# Fitting a minibinder to N-alpha-acetyltransferase 20

An exposed phenylalanine marks this site on N-alpha-acetyltransferase 20, where a largely hydrophobic helical surface meets a three-helix minibinder of 66 residues. All structures and binding outcomes here come from computation, not experiment.

Target sequence: MTSLRAFTCDDLFCFNNINLDPLTETYGIPFYLQYLAHWPEYFIVAEAPGGELMGYIMGKAEGSVAREEWHGHVTALSVAPEFRRLGLAAKLMELLEEISERKGGFFVDLFVRVSNQVAVNMYKQLGYSVYRTVLEYYSASNGEPDEDAYDMRKALSRDTEKKSIIPLPHPVRPEDIE

Starting binder: QRERIEKIREYFKNFNKEQLERVIEFLEELRAELEKRKDERYSKDVREFISLMLKELEKRLKELEQ

The two are predicted to dock like this:
């Protein structure tokens, strides 16, 4: 039976098996620690009965309330390869969406590599749609070109007219995102 | 706590001086931000972990300078 619990500092050292996918964005411990410090409620780990980490989700709440831009943001979602196909990604996303609902958010958003069609299709099945394209959002290494991101959104119950997910007509640059 | 120290040392053991300096600077800024907010919703454990990490990284940096 999978247990969903708050992520702790000690879990930071147990990432090896859940960040092995080359398409999963990986970060150093200081980056993750920033999220534990500022948005601990958005940092959730799935744990197997024997204590092995199966996956995690990390996010934040951000945006202007006055402009109806207050929202939840999925910064990272990862499920270890040996625990995939159990619906765990959907469960973790649902928790983050519930937290964002309780905080009064209008939508939940995330960025995903345009080349990661498996993830794009998964997010569409979870009710997300492409809001805009962000040019060269992901920096390449080893001489490869930078990669665009889709900015995908799912409206929450506070956005009754679903205004937050009406797609924008033009791509944007990373520095223009607030 | 002894286990945390050992894991911190292992994680950073192959970082060079420049990398350690950047991490220390980042952690110092994060610690200062948390102190300024004085919001008890922030985990006491996280603040203590940051302080522990800074202590170990500064110790490692001094070792590399000798």
């Amino acid at each position: 039976m999978t247990s969903l619990r708050a992520f702790t500092c000690d879990d930071l050292f147990c990432f090896n098996n859940i960040n092995l996918d080359p398409l999963t964005e990986t970060y150093g411990i200081p980056f993750y620690l920033q999220y534990l410090a500022h948005w601990p409620e958005y940092f959730i780990v799935a744990e197997a009965p024997g204590g092995e980490l199966m996956g995690y989700i990390m996010g934040k709440a951000e945006g202007s309330v006055a402009r109806e831009e207050w929202h939840g943001h999925v910064t990272a979602l990862s499920v270890a390869p040996e625990f995939r196909r159990l619906g765990l990604a959907a469960k973790l996303m649902e928790l983050l969406e519930e937290i964002s609902e309780r905080k009064g958010g209008f939508f939940v958003d995330l960025f995903v590599r345009v080349s990661n069609q498996v993830a794009v299709n998964m997010y569409k099945q979870l009710g997300y749609s492409v809001y805009r394209t962000v040019l060269e959002y992901y920096s390449a290494s080893n001489g490869e070109p930078d990669e665009d991101a889709y900015d995908m959104r799912k409206a929450l119950s506070r956005d009754t007219e679903k205004k937050s997910i009406i797609p924008l007509p033009h791509p944007v640059r990373p520095e223009d995102i607030e | 706590q002894r286990e945390r120290i050992e894991k911190i040392r292992e994680y950073f053991k192959n970082f060079n001086k420049e990398q350690l300096e950047r991490v220390i600077e980042f952690l110092e800024e994060l610690r200062a931000e948390l102190e300024k907010r004085k919001d008890e919703r922030y985990s006491k454990d996280v603040r203590e972990f940051i302080s522990l990490m800074l202590k170990e990284l500064e110790k490692r940096l001094k070792e590399l300078e000798q």

That phenylalanine, target Phe13, initially lies against binder Lys7, Ile8 and Phe49. Each mutant is built on and compared with the template, meaning the best design so far.

## Mutant 1

Q: What does F26Q/Y42H do?

A: It ranks higher and becomes the template. On helix 2, Gln26 still touches target Pro30 but gives up target Gln34. On helix 3, His42 rests on target Pro40, where tyrosine has no steady contact. Either mutation could be responsible.

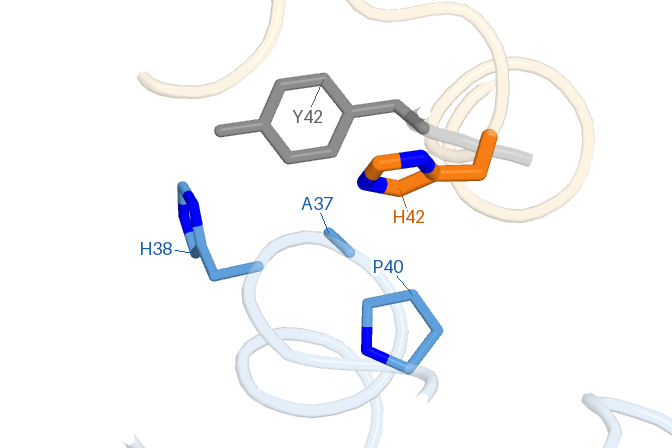
Y42H near target Ala37, His38 and Pro40, with the old side chain gray, the new one orange and target residues blue. Throughout, dashed lines are the polar contacts of just the one model drawn; the discussion ignores those that don't recur across predictions.

## Mutant 2

Q: How does L30D/R37K fare?

A: It ranks lower. Asp30 on helix 2 hydrogen-bonds to target His38 but loses leucine's packing against target Leu33. In the loop, Lys37 loses arginine's hydrogen bond to that histidine. The cost may come from this, or from putting a charge in a hydrophobic spot.

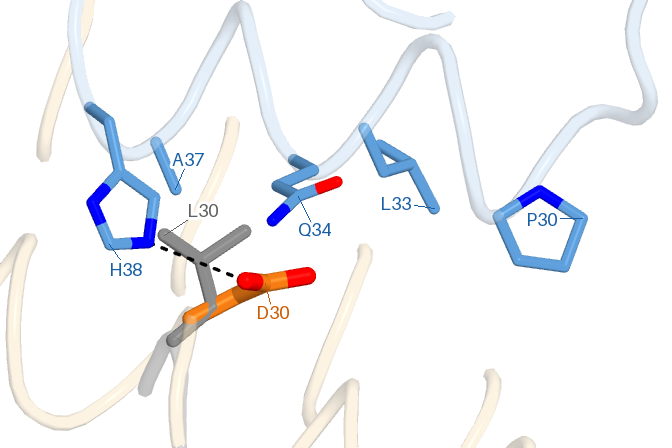
L30D, with the old binder overlaid on the new pose, near target Leu33, Gln34, Ala37 and His38.

## Mutant 3

Q: What follows from K7L/I8L/Y11E/V46F?

A: The mutant ranks far lower. On helix 1, both leucines still meet target Phe13, but Glu11 loses tyrosine's contact with it. On helix 3, Phe46 trades target Leu33 for target Cys9. The whole binder shifts, so no single mutation can be blamed.

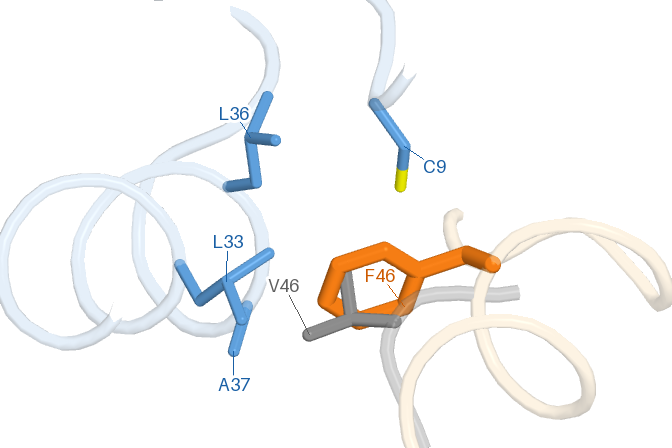
V46F beside target Cys9, Leu33, Leu36 and Ala37.

## Mutant 4

Q: Where does S43I/F49L, on helix 3, place the design?

A: It ranks higher, and both mutations carry forward. Ile43 sits against target Ala37, which serine only grazes. Leu49 keeps target Cys9 and Phe13 while releasing target Leu33. Extra hydrophobic cover on the alanine may help, as may a new hydrogen bond from binder Arg37 to its backbone.

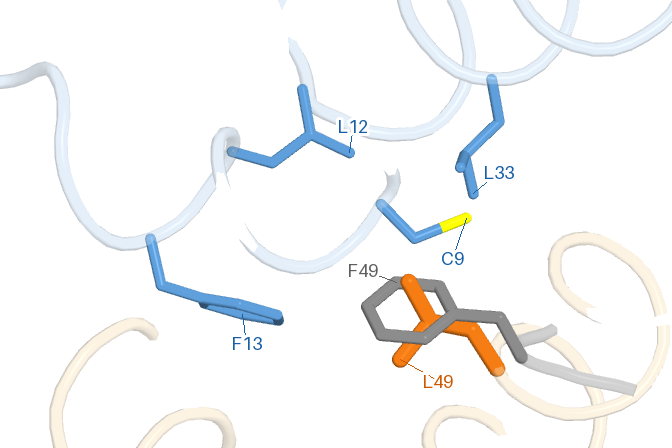
F49L beside target Cys9, Leu12, Phe13 and Leu33.

## Mutant 5

Q: What is the effect of K36S/E58R?

A: The rank is about the same, and the template stays. Neither loop position 36 nor position 58 on helix 3 makes steady contact with the target, before or after, which probably explains the result.

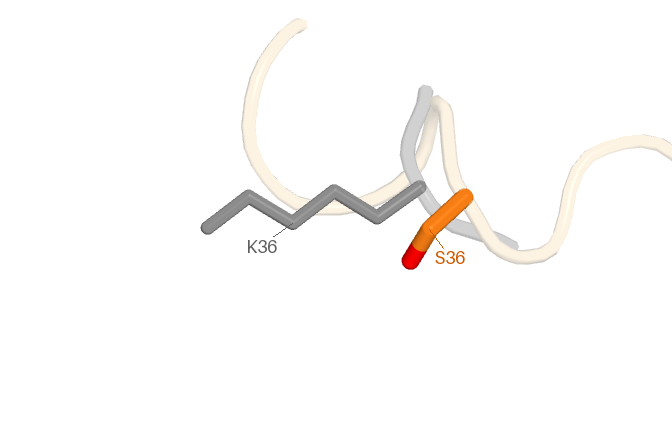
K36S, with no target residue close enough to draw.

## Mutant 6

Q: How does V46Y/L49V compare with the template?

A: It ranks far lower. Tyr46 gains a hydrogen bond to the backbone of target Leu36 but leaves target Leu33, while Val49 no longer reaches target Phe13. The ring may be too bulky, the valine too short, or both.

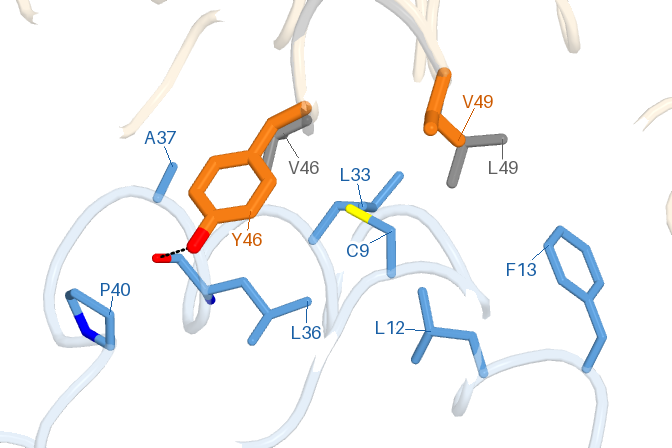
V46Y/L49V near target Cys9, Phe13, Leu33, Leu36 and Ala37.

## Mutant 7

Q: What happens with R4Q/Q26K?

A: This pair ranks lower. On helix 1, the salt bridge from Arg4 to target Asp10 becomes a hydrogen bond from neutral glutamine. Lys26 touches target Pro30 as before, so the lost charge pairing is the likelier cause.

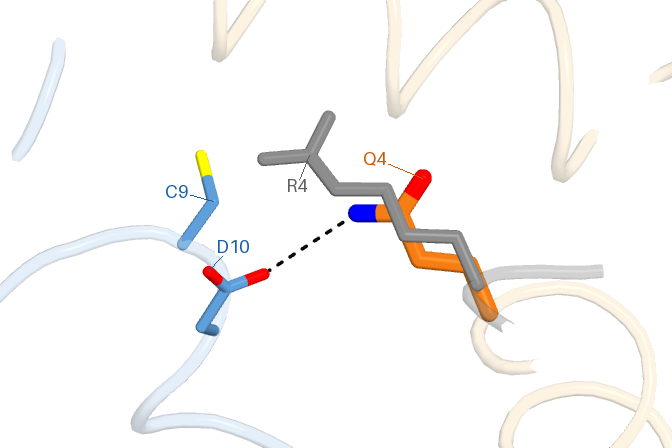
R4Q beside target Cys9 and Asp10.

## Mutant 8

Q: Where does F12L/Q26L/E33S/V46Y rank?

A: Far lower. Leu12 loses phenylalanine's contact with target Ile29, and Ser33 loses glutamate's hydrogen bond to target His38. Tyr46 again leaves target Leu33, while Leu26 stays on target Pro30. Any of these losses could contribute.

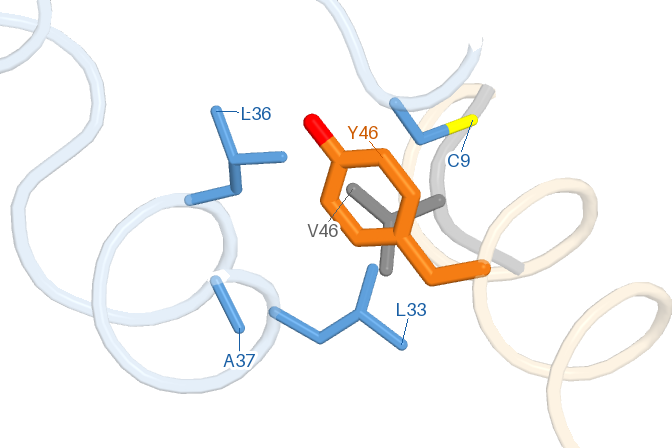
V46Y beside target Cys9, Leu33, Leu36 and Ala37.

## Mutant 9

Q: What comes of L27Y/L30I/E33D/L49Y?

A: The design ranks far lower. Both tyrosines reach target Leu33, Ile30 leaves it, and Asp33 keeps the hydrogen bond to target His38. Binder Phe12, Val23 and Asp45 lose their target contacts, perhaps because the added rings crowd the interface.

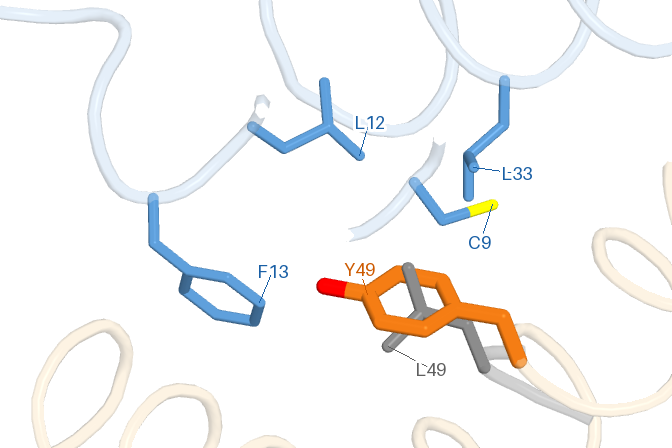
L49Y beside target Cys9, Leu12, Phe13 and Leu33.

## Mutant 10

Q: How does L34I/V46W turn out?

A: It ranks far lower. In the template, Leu34 touches target Ala37, and Val46 lies among target Cys9, Leu33 and Leu36. The mutant cannot be placed reliably on the target, so crowding by tryptophan is only a plausible guess.

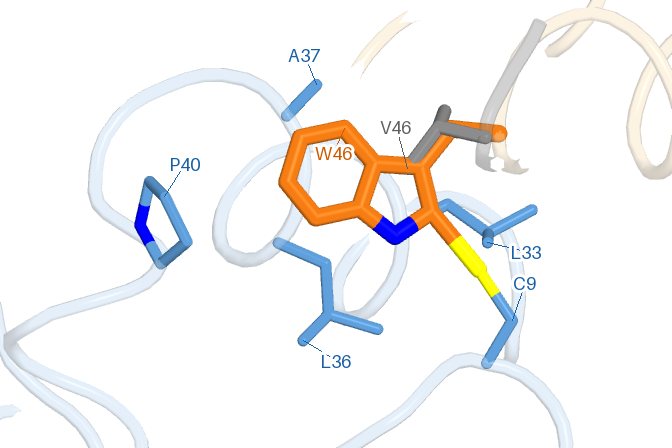
V46W near target Cys9, Leu33, Leu36, Ala37 and Pro40.

## Mutant 11

Q: What does Y11M/Q26Y do?

A: It ranks about level, leaving the template in place. Met11 covers target Phe13 and Ile29 as tyrosine does, suggesting that a flexible hydrophobic chain can substitute for the ring. Tyr26 keeps target Pro30 and adds a hydrogen bond to target Gln34, with no net benefit to the pair.

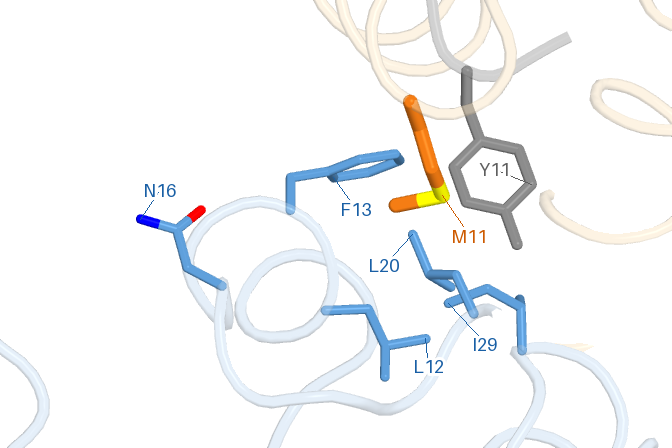
Y11M near target Leu12, Phe13 and Ile29.

## Mutant 12

Q: How does Q26F/H42Y, which restores two starting residues, fare?

A: It ranks far lower. Phe26 regains target Gln34. Tyr42 touches target Pro40 but lacks the hydrogen bond that His42 now makes to the backbone of target Ala37. Since mutant 11 tolerates a ring at position 26, losing histidine is the likelier cause.

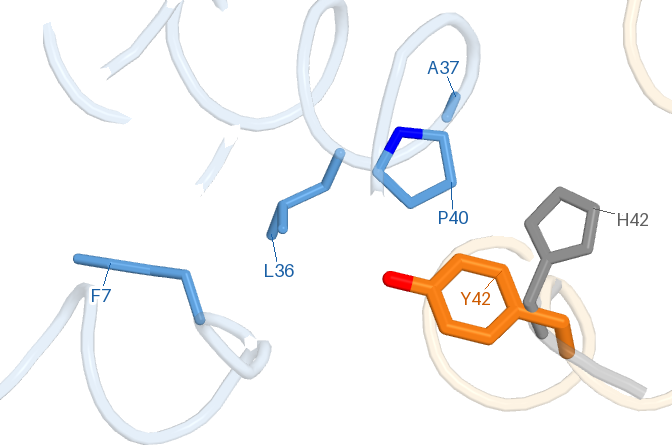
H42Y near target Phe7, Leu36, Ala37 and Pro40.

## Mutant 13

Q: What results from I8W/L27V?

A: A far lower rank. Trp8 keeps target Phe13 and extends to target Ile29, which binder Phe12 no longer touches. Val27, like leucine, meets target Pro30. Tryptophan may displace its neighbor, though valine could also weaken helix 2.

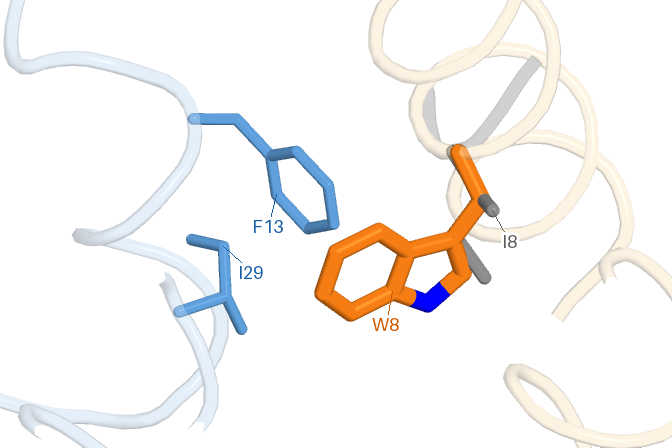
I8W beside target Phe13 and Ile29.

## Mutant 14

Q: Where does K7R/F12L/V23F/V46L land?

A: It ranks far lower. Arg7 stays on target Phe13, while Leu12 loses target Ile29 and Phe23 picks it up. Leu46 swaps target Leu33 for target Ala37, from which binder Leu34 and His42 disengage. Leucine's shape may fit poorly, but the other mutations cloud that reading.

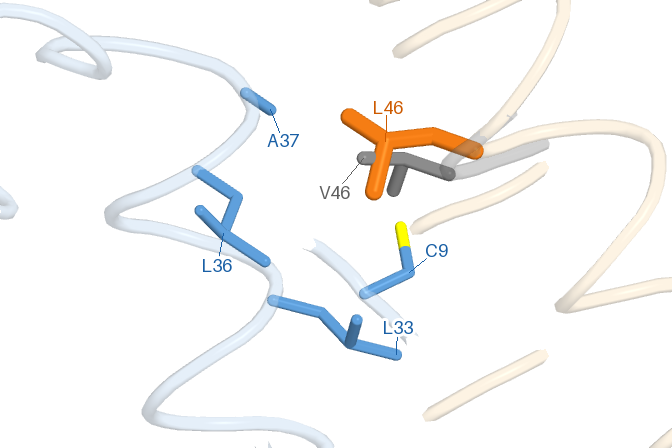
V46L beside target Cys9, Leu33, Leu36 and Ala37.

## Mutant 15

Q: What is the effect of E10R/Q26E?

A: The rank hardly moves, and the template is retained. Position 10 on helix 1 has no steady target contact with either charge. Glu26 meets target Pro30 just as the similarly shaped glutamine does.

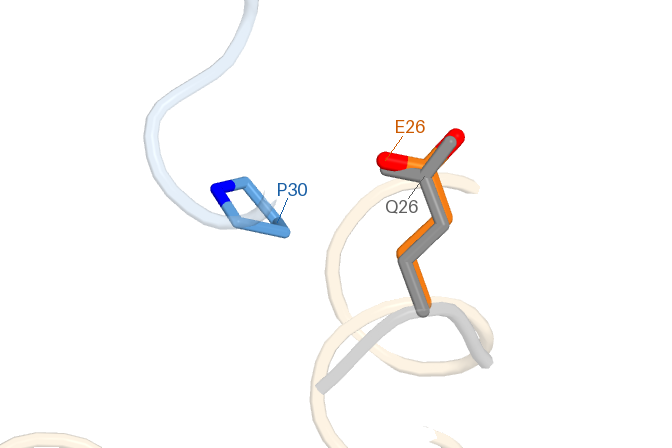
Q26E beside target Pro30.

## Mutant 16

Q: How does N16T/V23T/V46I/L57A compare?

A: It ranks higher and becomes the template. Ile46 keeps target Cys9 and Leu36 and trades target Leu33 for target Ala37, while binder Leu49 takes up the vacated leucine. Thr23 stays on target Pro30, and positions 16 and 57 make no steady target contact. Binder Tyr11 gains a hydrogen bond to the backbone of target Ile29 as binder Phe12 lets go.

Ile46 has the same partners as Leu46, so contacts alone do not explain the difference. Its valine-like branching near the backbone may fit better, but no mutant isolates it.

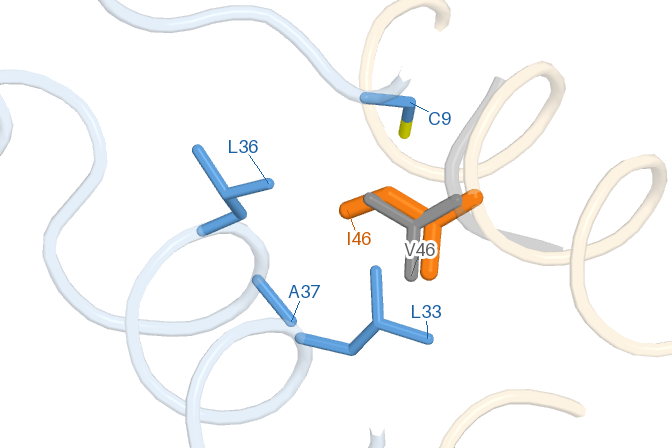
V46I beside target Cys9, Leu33, Leu36 and Ala37.

## What the target wants

Mutant 16 is the best design, ranking far higher than the start with a confidently predicted interface. It carries N16T/V23T/F26Q/Y42H/S43I/V46I/F49L/L57A.

Final binder: QRERIEKIREYFKNFTKEQLERTIEQLEELRAELEKRKDERHIKDIRELISLMLKEAEKRLKELEQ

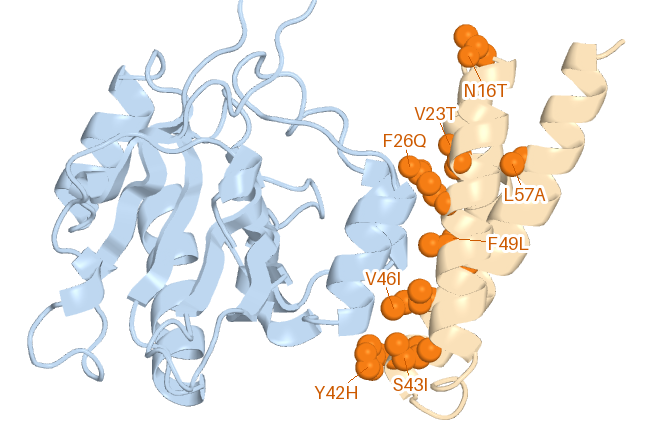
The final complex, with the target pale blue, the binder pale orange and side chains that differ from the start as orange spheres.

The predictions favor a hydrophobic center of moderately sized side chains. Binder Ile8 and Leu49 cover target Phe13, binder Leu30 and Leu49 meet target Leu33, and binder Leu34 and Ile43 cover target Ala37. Position 46, against target Cys9 and Leu36, appears to suit valine or isoleucine.

Around the rim they favor polar partners: binder Arg4 for target Asp10, binder Glu33 for target His38, and binder Arg37 and His42 for the backbone of target Ala37. Position 26 accepts several side chains.

They disfavor designs with an aromatic ring or leucine at 46, tryptophan at 8, aspartate at 30, or valine or tyrosine at 49. Each of these comes with other mutations, so the individual preferences remain inferences.